The target is a hydrolase of the HAD superfamily.

Target sequence: MRTIDTVLFDLDDTLHDDTTAYRSAARSAAELIAAERAIDVRELADAYDDAAMGFWSGLTSDHLAQPIEDVRVGMWRDALQQVGIDDLALAQRAAAAYVDARSGALALSPGAVDVLASLRARGCKLGLVTNGFAATHHDKIDRLGLRELMDAFFLADEVGMVKPDPELFRHAARVLGSTPERTAMVGDRYDRDVRGAHDIGMFTVLIDVHAHPIPPDGPQPDAIVQRITEVLDVLPLAAGAPARGSTGLG

Starting minibinder sequence: MTEEEIEKVAREIAEPGIEPGNYNPEFLMEAYRGAVSLLKKQGYTEEEAKKIAKRIVELLLER

The predicted pose of the binder on its target:
Amino acid sequence: MRTIDTVLFDLDDTLHDDTTAYRSAARSAAELIAAERAIDVRELADAYDDAAMGFWSGLTSDHLAQPIEDVRVGMWRDALQQVGIDDLALAQRAAAAYVDARSGALALSPGAVDVLASLRARGCKLGLVTNGFAATHHDKIDRLGLRELMDAFFLADEVGMVKPDPELFRHAARVLGSTPERTAMVGDRYDRDVRGAHDIGMFTVLIDVHAHPIPPDGPQPDAIVQRITEVLDVLPLAAGAPARGSTGLG
Amino acid sequence: MTEEEIEKVAREIAEPGIEPGNYNPEFLMEAYRGAVSLLKKQGYTEEEAKKIAKRIVELLLER
């Protein structure tokens, strides 16, 4: 019965495939090393995952003060040592290849540009709501071209709130000139995106990329989709001609 | 801040967002740095924010 005039989107694993980007970056770094050393790519990539867990299992306050670049090199060095290679310069090259591959893999999901453009053409306001932080996510937003596609951006440390805090969702709707009942939230995390938005009366769309069970005794998403391109089919948008030239002209 | 107060604030931030899954090393560093920034915006001192953020990372590792 409701009509939506505002759509909020999560970024990571909703508008782009963040998980695949960093996983493929680790494989790309391992492949670079395998081109000059007789090692199994999968064995080295697995060793990297093990090195990362080892670093975090011994974590201290001093470790948290380290530059991320040094942490990254150290993890690759440990991974290489697990496969029998003690070579700091090689670890530095692996870390650099990882960073390059992750940056090069940053792209909006297929069809996302068209979905956002179609919603705006129909008169919807679009907001990005992420638990990501300004130091990393403004660059990501710029590189993905989202400034031209969306109307507002709500990053955790700029607004001082994280999902699923219901006040974050109320704030986003208010800034965009809407109410919760006229706003949809589209995200990939039930506990962050669906629950928080549901609790204040928003229309909720879960993009089911994680295959996590939805609690049977919790609120159910209003729609579940597999890809961003399906969002246009499930949103209760105003009836009438798409607003390419505006319904009022005709 | 007491240890009980640190634990309470850390759980309020971490538990709604903690899910089992793939932790990569950069996620945890980003979580720490972002939590410090977020907590300072919420009015905590830098020293308090670092203690709470460290506890947040520890909670993520316990999962």
């Amino acid at each position: 019965m409701r009509t939506i005039d505002t759509v909020l989107f999560d970024l990571d694993d909703t508008l782009h495939d963040d998980t695949t980007a960093y996983r493929s970056a680790a494989r790309s770094a391992a492949e670079l090393i395998a081109a000059e050393r007789a090692i199994d790519v999968r064995e080295l990539a697995d060793a990297y995952d093990d090195a990362a867990m080892g670093f975090w299992s011994g974590l201290t306050s001093d470790h948290l003060a380290q530059p991320i670049e040094d942490v990254r090199v150290g993890m690759w060095r440990d991974a290489l040592q697990q496969v029998g290679i003690d070579d700091l310069a090689l670890a530095q090259r692996a870390a650099a290849a990882y960073v390059d591959a992750r940056s090069g893999a940053l792209a909006l999901s297929p069809g996302a540009v068209d979905v956002l453009a179609s919603l705006r053409a129909r008169g919807c306001k679009l907001g990005l709501v992420t638990n990501g932080f300004a130091a990393t996510h403004h660059d990501k937003i710029d590189r993905l071209g989202l400034r031209e596609l969306m109307d507002a951006f709500f990053l955790a440390d700029e607004v001082g709130m994280v999902k699923p805090d219901p006040e974050l969702f109320r704030h986003a709707a208010r800034v965009l000139g809407s109410t919760p009942e006229r706003t949809a939230m589209v995200g990939d995390r039930y506990d962050r995106d669906v629950r928080g938005a549901h609790d204040i009366g928003m229309f909720t769309v879960l993009i089911d990329v994680h295959a996590h069970p939805i609690p049977p005794d919790g609120p159910q998403p209003d729609a579940i989709v597999q890809r961003i391109t399906e969002v246009l089919d499930v949103l209760p948008l105003a009836a009438g001609a798409p607003a390419r030239g505006s319904t009022g002209l005709g | 801040m007491t240890e009980e107060e640190i634990e309470k604030v850390a759980r309020e931030i971490a538990e709604p967002g903690i899910e089992p899954g793939n932790y990569n090393p950069e996620f945890l560093m980003e979580a720490y740095r972002g939590a410090v920034s977020l907590l300072k915006k919420q009015g905590y001192t830098e020293e308090e924010a670092k203690k709470i953020a460290k506890r947040i990372v520890e909670l993520l590792l316990e999962r």

All structures and outcomes described here are computed predictions, and none has been tested by experiment.

The first round mutates the binder from L to Q at position 28, in its second helix. The starting design has no reliable placement, so the leucine's contacts are unknown. The mutation is predicted to improve binding, and the variant becomes the working design. Q28 rests against target W56, and its amide may suit a partly exposed site beside that ring.

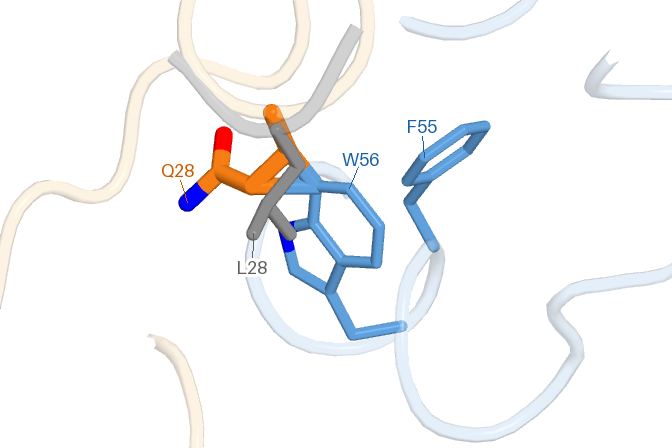
L to Q at position 28, with the old side chain in gray, the new in orange, and target F55 and W56 in blue. Throughout, dashed lines are the polar contacts of just the one model drawn; the text follows the consensus of the predictions, so the two can differ.

Next comes K to Q at position 54, in the third helix, where the lysine lies against target L59. This yields a predicted binder about equivalent to the working design, which stays unchanged. The glutamine only grazes target L59, T60 and S61, suggesting that the lysine contributes little.

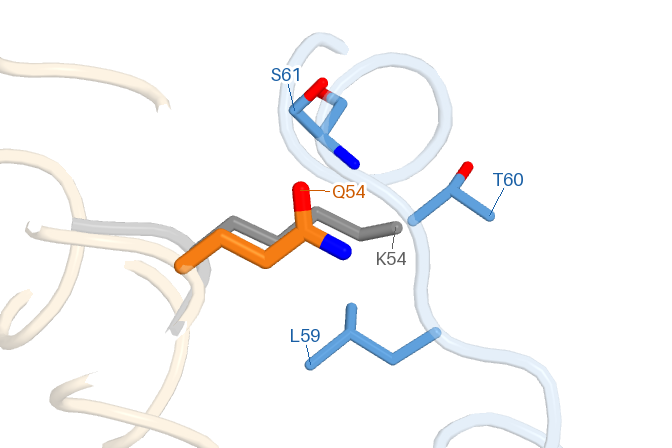
K to Q at position 54, beside target L59, T60 and S61.

The third round combines N to P at position 24 with L to E at position 61. The loop asparagine touches target Y22 and hydrogen-bonds to Y98, while the leucine meets target M53 and W56. The variant's modelled grip is far looser than before. It cannot be placed reliably, possibly because a charge now faces a hydrophobic surface.

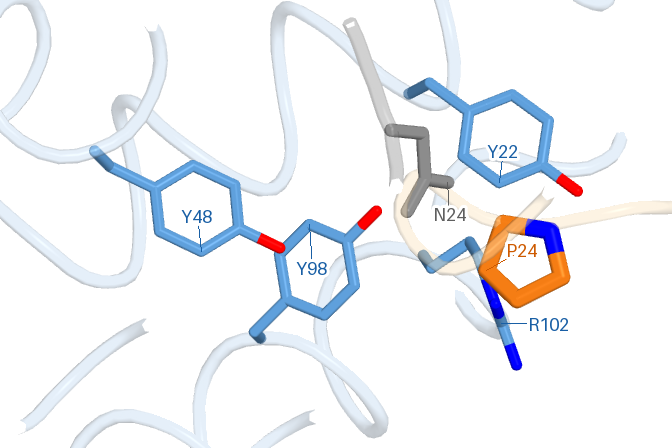
N to P at position 24, overlaid on the earlier pose near target Y22 and Y98.

L to S at position 38 is then paired with L to W at position 61. The first leucine contacts target D157, G160 and M161, the second target M53 and W56. This binder is predicted to underperform the working design by a wide margin. No dependable pose emerges; lost packing at 38, crowding at 61, or both could be responsible.

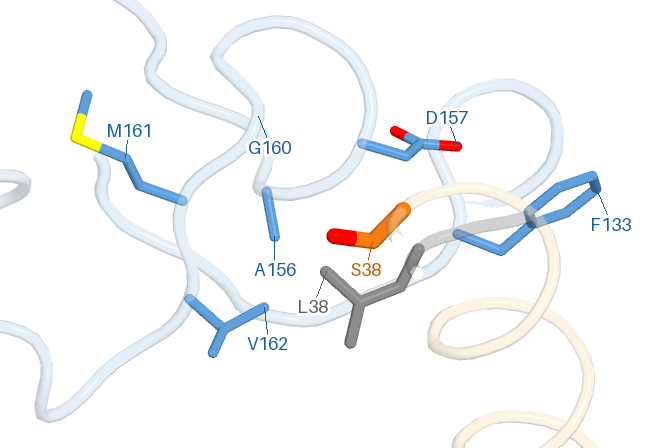
L to S at position 38, with target F133, D157, G160 and M161.

The fifth round makes Y to Q at position 32 and L to K at position 38, replacing side chains that touch target L64 and the target patch around M161, respectively. The predicted verdict is strongly detrimental. The binder's position becomes uncertain, plausibly because polar groups replace nonpolar surface at both sites.

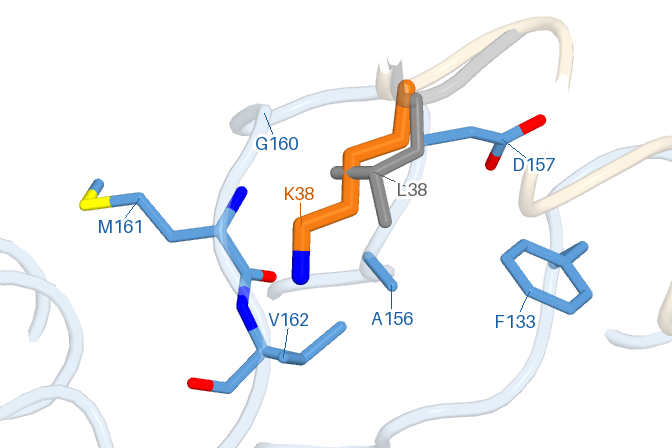
L to K at position 38, overlaid on the earlier pose near target D157, G160 and M161.

P to A at position 25 alters a loop residue nestled against target Y48, A52 and M75. It has essentially no effect on predicted binding and is not retained. The alanine touches target A52, F55 and M75, so either small nonpolar residue appears to serve.

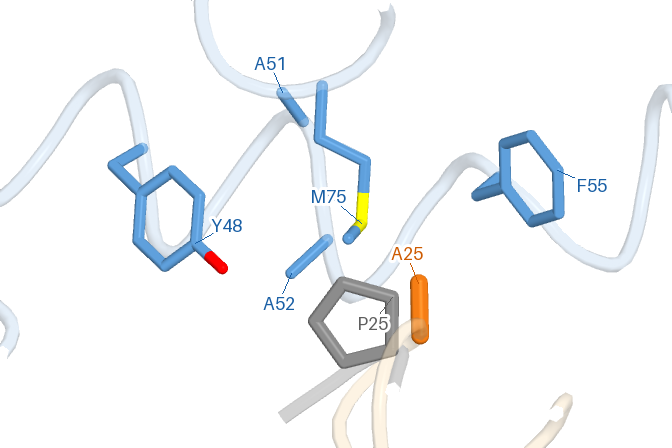
P to A at position 25, among target Y48, A52, F55 and M75.

The same proline changes in the next round, P to W at position 25, together with S to Y at position 37, where the serine hydrogen-bonds to target D157. The predicted grip is looser than before. No trustworthy contacts can be assigned, though either aromatic ring may be too large for its site.

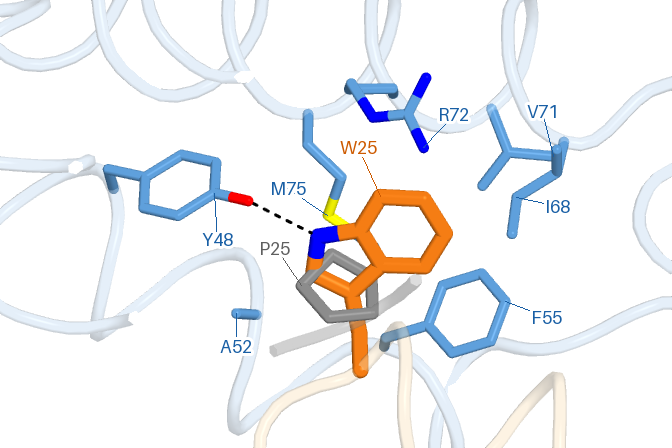
P to W at position 25, with target Y48, A52, F55 and M75.

Q to G at position 28 and E to R at position 30 replace residues touching target W56 and T136, respectively. The resulting binder is expected to underperform the working design. Its pose is unresolved: glycine may cost packing and helix stability, while arginine may be repelled by target R72 and R102.

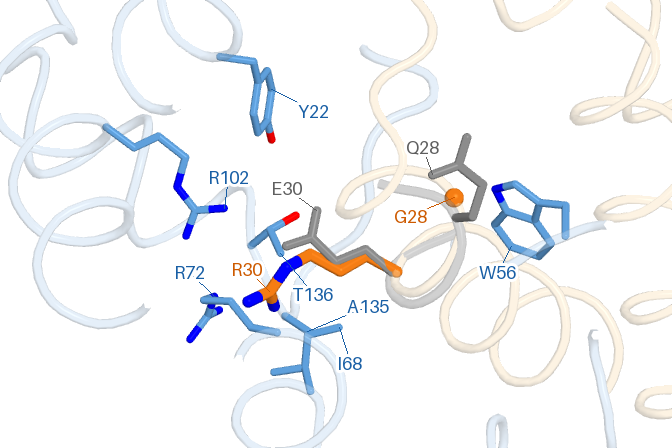
Q to G at position 28 and E to R at position 30, overlaid on the earlier pose near target W56, R72, R102 and T136.

The ninth round makes only E to W at position 19. This loop glutamate forms a salt bridge with target R189, although it also lies near the like-charged target D13. The computed verdict is detrimental. The model no longer settles on a placement, suggesting that this highly charged region accommodates a carboxylate better than a bulky ring.

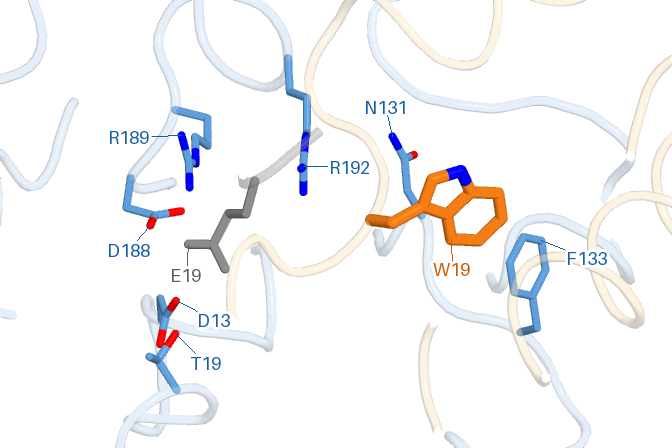
E to W at position 19, overlaid on the earlier pose near target D13, R189 and R192.

E to T at position 19 and Y to I at position 32 then replace the partners of target R189 and L64. Together they are predicted to impair binding. With no credible pose, the loss of charge and the loss of the aromatic ring both remain possible causes.

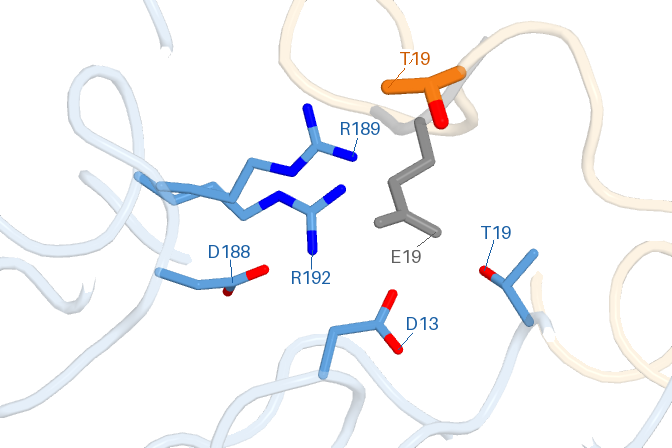
E to T at position 19, overlaid on the earlier pose near target D13 and R189.

N to P at position 24 now returns alone, removing the asparagine that contacts target Y22 and Y98. It yields a predicted binder roughly equivalent to the working design and is not kept. The proline still touches target Y22 but loses the hydrogen bond to Y98. This tolerance points to the glutamate at binder position 61 as the likelier cause of the third round's result.

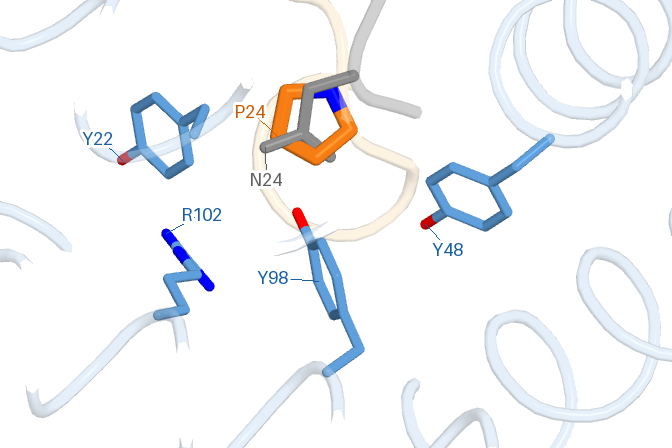
N to P at position 24, beside target Y22, Y48, Y98 and R102.

The twelfth round joins L to Y at position 38, facing target D157, G160 and M161, with K to R at position 54, facing target L59. The modelled grip is looser than before. The variant lacks a well-defined pose; tyrosine may fit the leucine's site poorly, but its effect is not isolated.

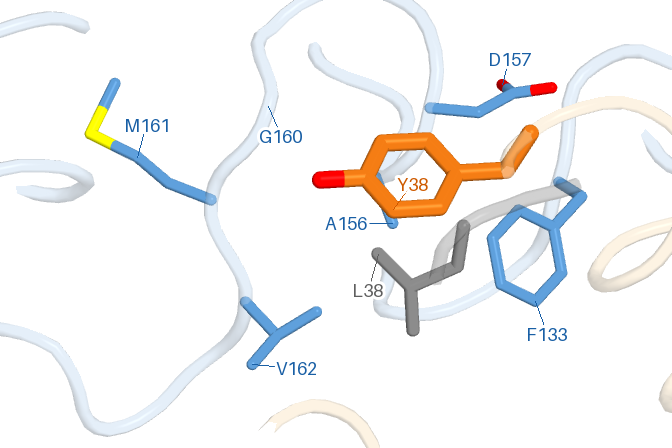
L to Y at position 38, with target F133, D157, G160 and M161.

S to D at position 37 and L to P at position 61 replace the serine bonded to target D157 and the leucine against target M53 and W56. This binder is predicted to fall short of the working design. Its placement is uncertain. Aspartate could repel target D157, and proline could distort the end of the binder's third helix.

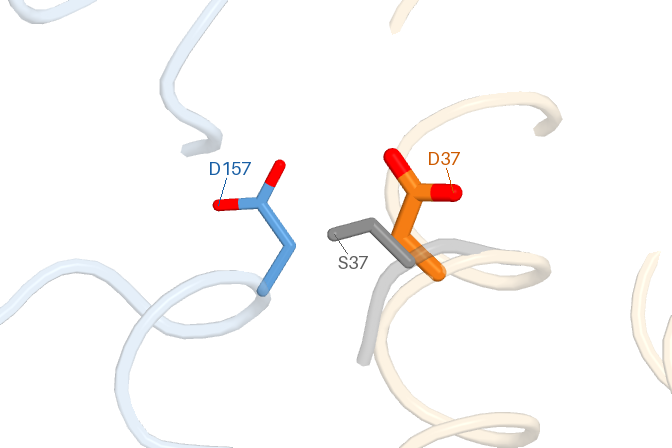
S to D at position 37, beside target D157.

The next round pairs M to V at position 29 with K to F at position 54. The methionine contacts target F55, L64, I68 and V71, and the lysine target L59. The predicted verdict is strongly beneficial, and both mutations enter the working design. The valine keeps target L64 and I68, while the phenylalanine spreads across target L59, T60, S61 and L64. The ring plausibly covers surface that lysine and glutamine leave exposed, although the compact valine may also contribute.

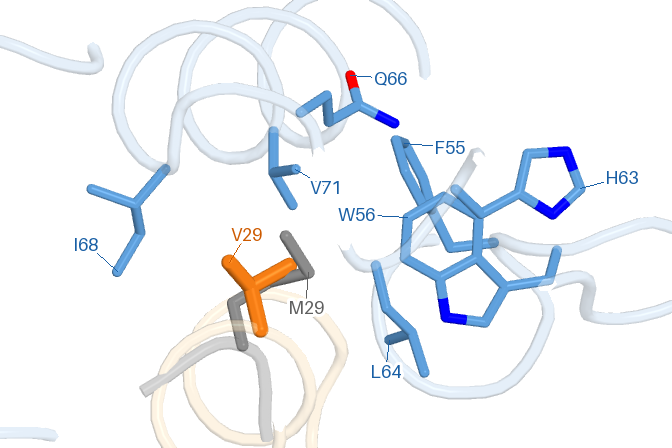
M to V at position 29, among target F55, L64, I68 and V71.

P to A at position 16 follows, with N to P at position 22. Binder P16, in the first helix, touches target P164 and makes a backbone hydrogen bond to target R192; binder N22 only brushes target Y22. The variant is predicted to outbind the working design and replaces it. The alanine retains the backbone bond, and the new proline makes no consistent contact. The contacts do not explain the gain, which may reflect altered loop flexibility.

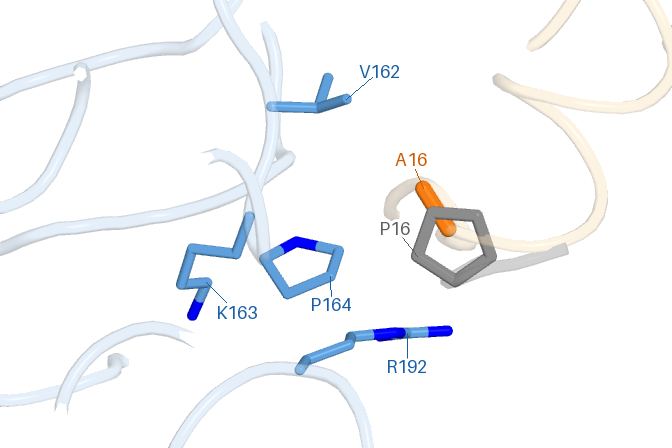
P to A at position 16, near target P164 and R192.

The sixteenth round makes G to D at position 17 and G to L at position 34. The first glycine's backbone hydrogen-bonds to target N131, and the second skims target F133 and D157. These mutations are predicted to impair binding severely. The aspartate forms salt bridges with target R189 and R192 but approaches the acidic D191, and the leucine meets target F133, A156 and D157. Binder A16 loses its bond to target R192, and binder I18 leaves target F133, so the added side chains may displace the loop.

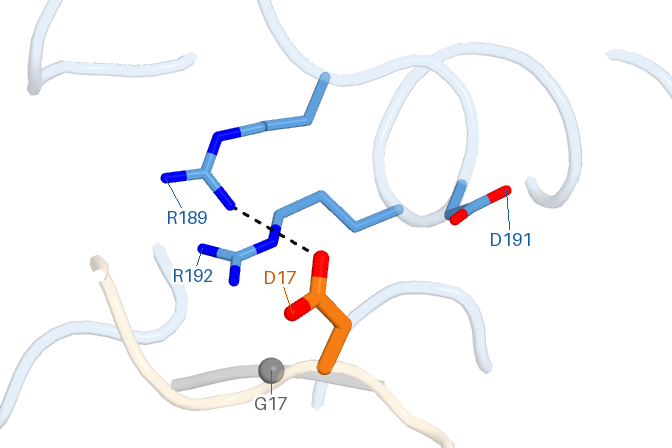
G to D at position 17, with target R189, D191 and R192.

N to D at position 24 changes an asparagine that now touches and hydrogen-bonds to target Y22. It yields a looser predicted binder. The aspartate gains salt bridges to target R72 and R102 and contacts Y98, but binder A16 and E19 lose their backbone bonds to target R192 and N131. The new attraction may pull the loop out of register.

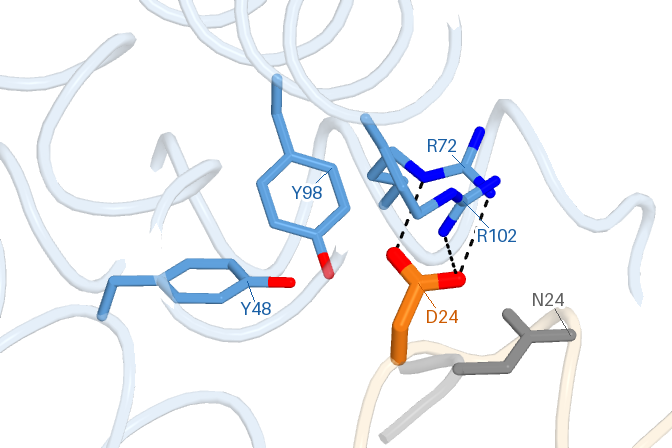
N to D at position 24, with the old binder overlaid on the new pose near target R72, Y98 and R102.

The best design overall comes from the fifteenth round and is predicted to bind far better than the start. It carries P to A at position 16, N to P at position 22, L to Q at position 28, M to V at position 29 and K to F at position 54.

Final sequence: MTEEEIEKVAREIAEAGIEPGPYNPEFQVEAYRGAVSLLKKQGYTEEEAKKIAFRIVELLLER

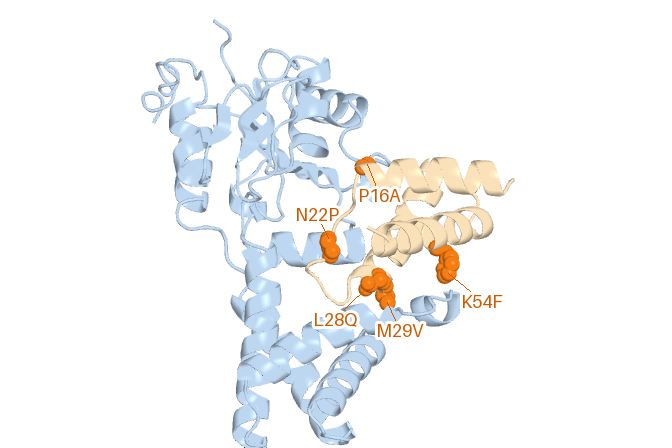
The final complex, with the target pale blue, the binder pale orange, and side chains that differ from the start as orange spheres.

The predictions favor a binder that covers target W56, L59, L64 and I68 with largely hydrophobic side chains, here V29, Y32, F54, V57 and L61, while binder Q28 offers target W56 a hydrogen bond. Around target D157 to M161, they favor a small hydroxyl at binder position 37 and leucine at 38, although both were changed only alongside other mutations. In and beside the binder's loop, acidic E19 pairs with target R192, acidic E26 pairs with target R72 and R102, and the backbone at positions 16, 17 and 19 bonds to target R192 and N131. Binder position 24 accepts asparagine or proline, and 25 proline or alanine.

The predictions disfavor tryptophan at binder position 19, aspartate at 24 and probably glutamate at 61. Less certainly, they argue against large rings at 25 or 37 and against replacing the glycines at 17 and 34. For this target, new salt bridges appear not to repay the loss of the loop's backbone hydrogen bonds.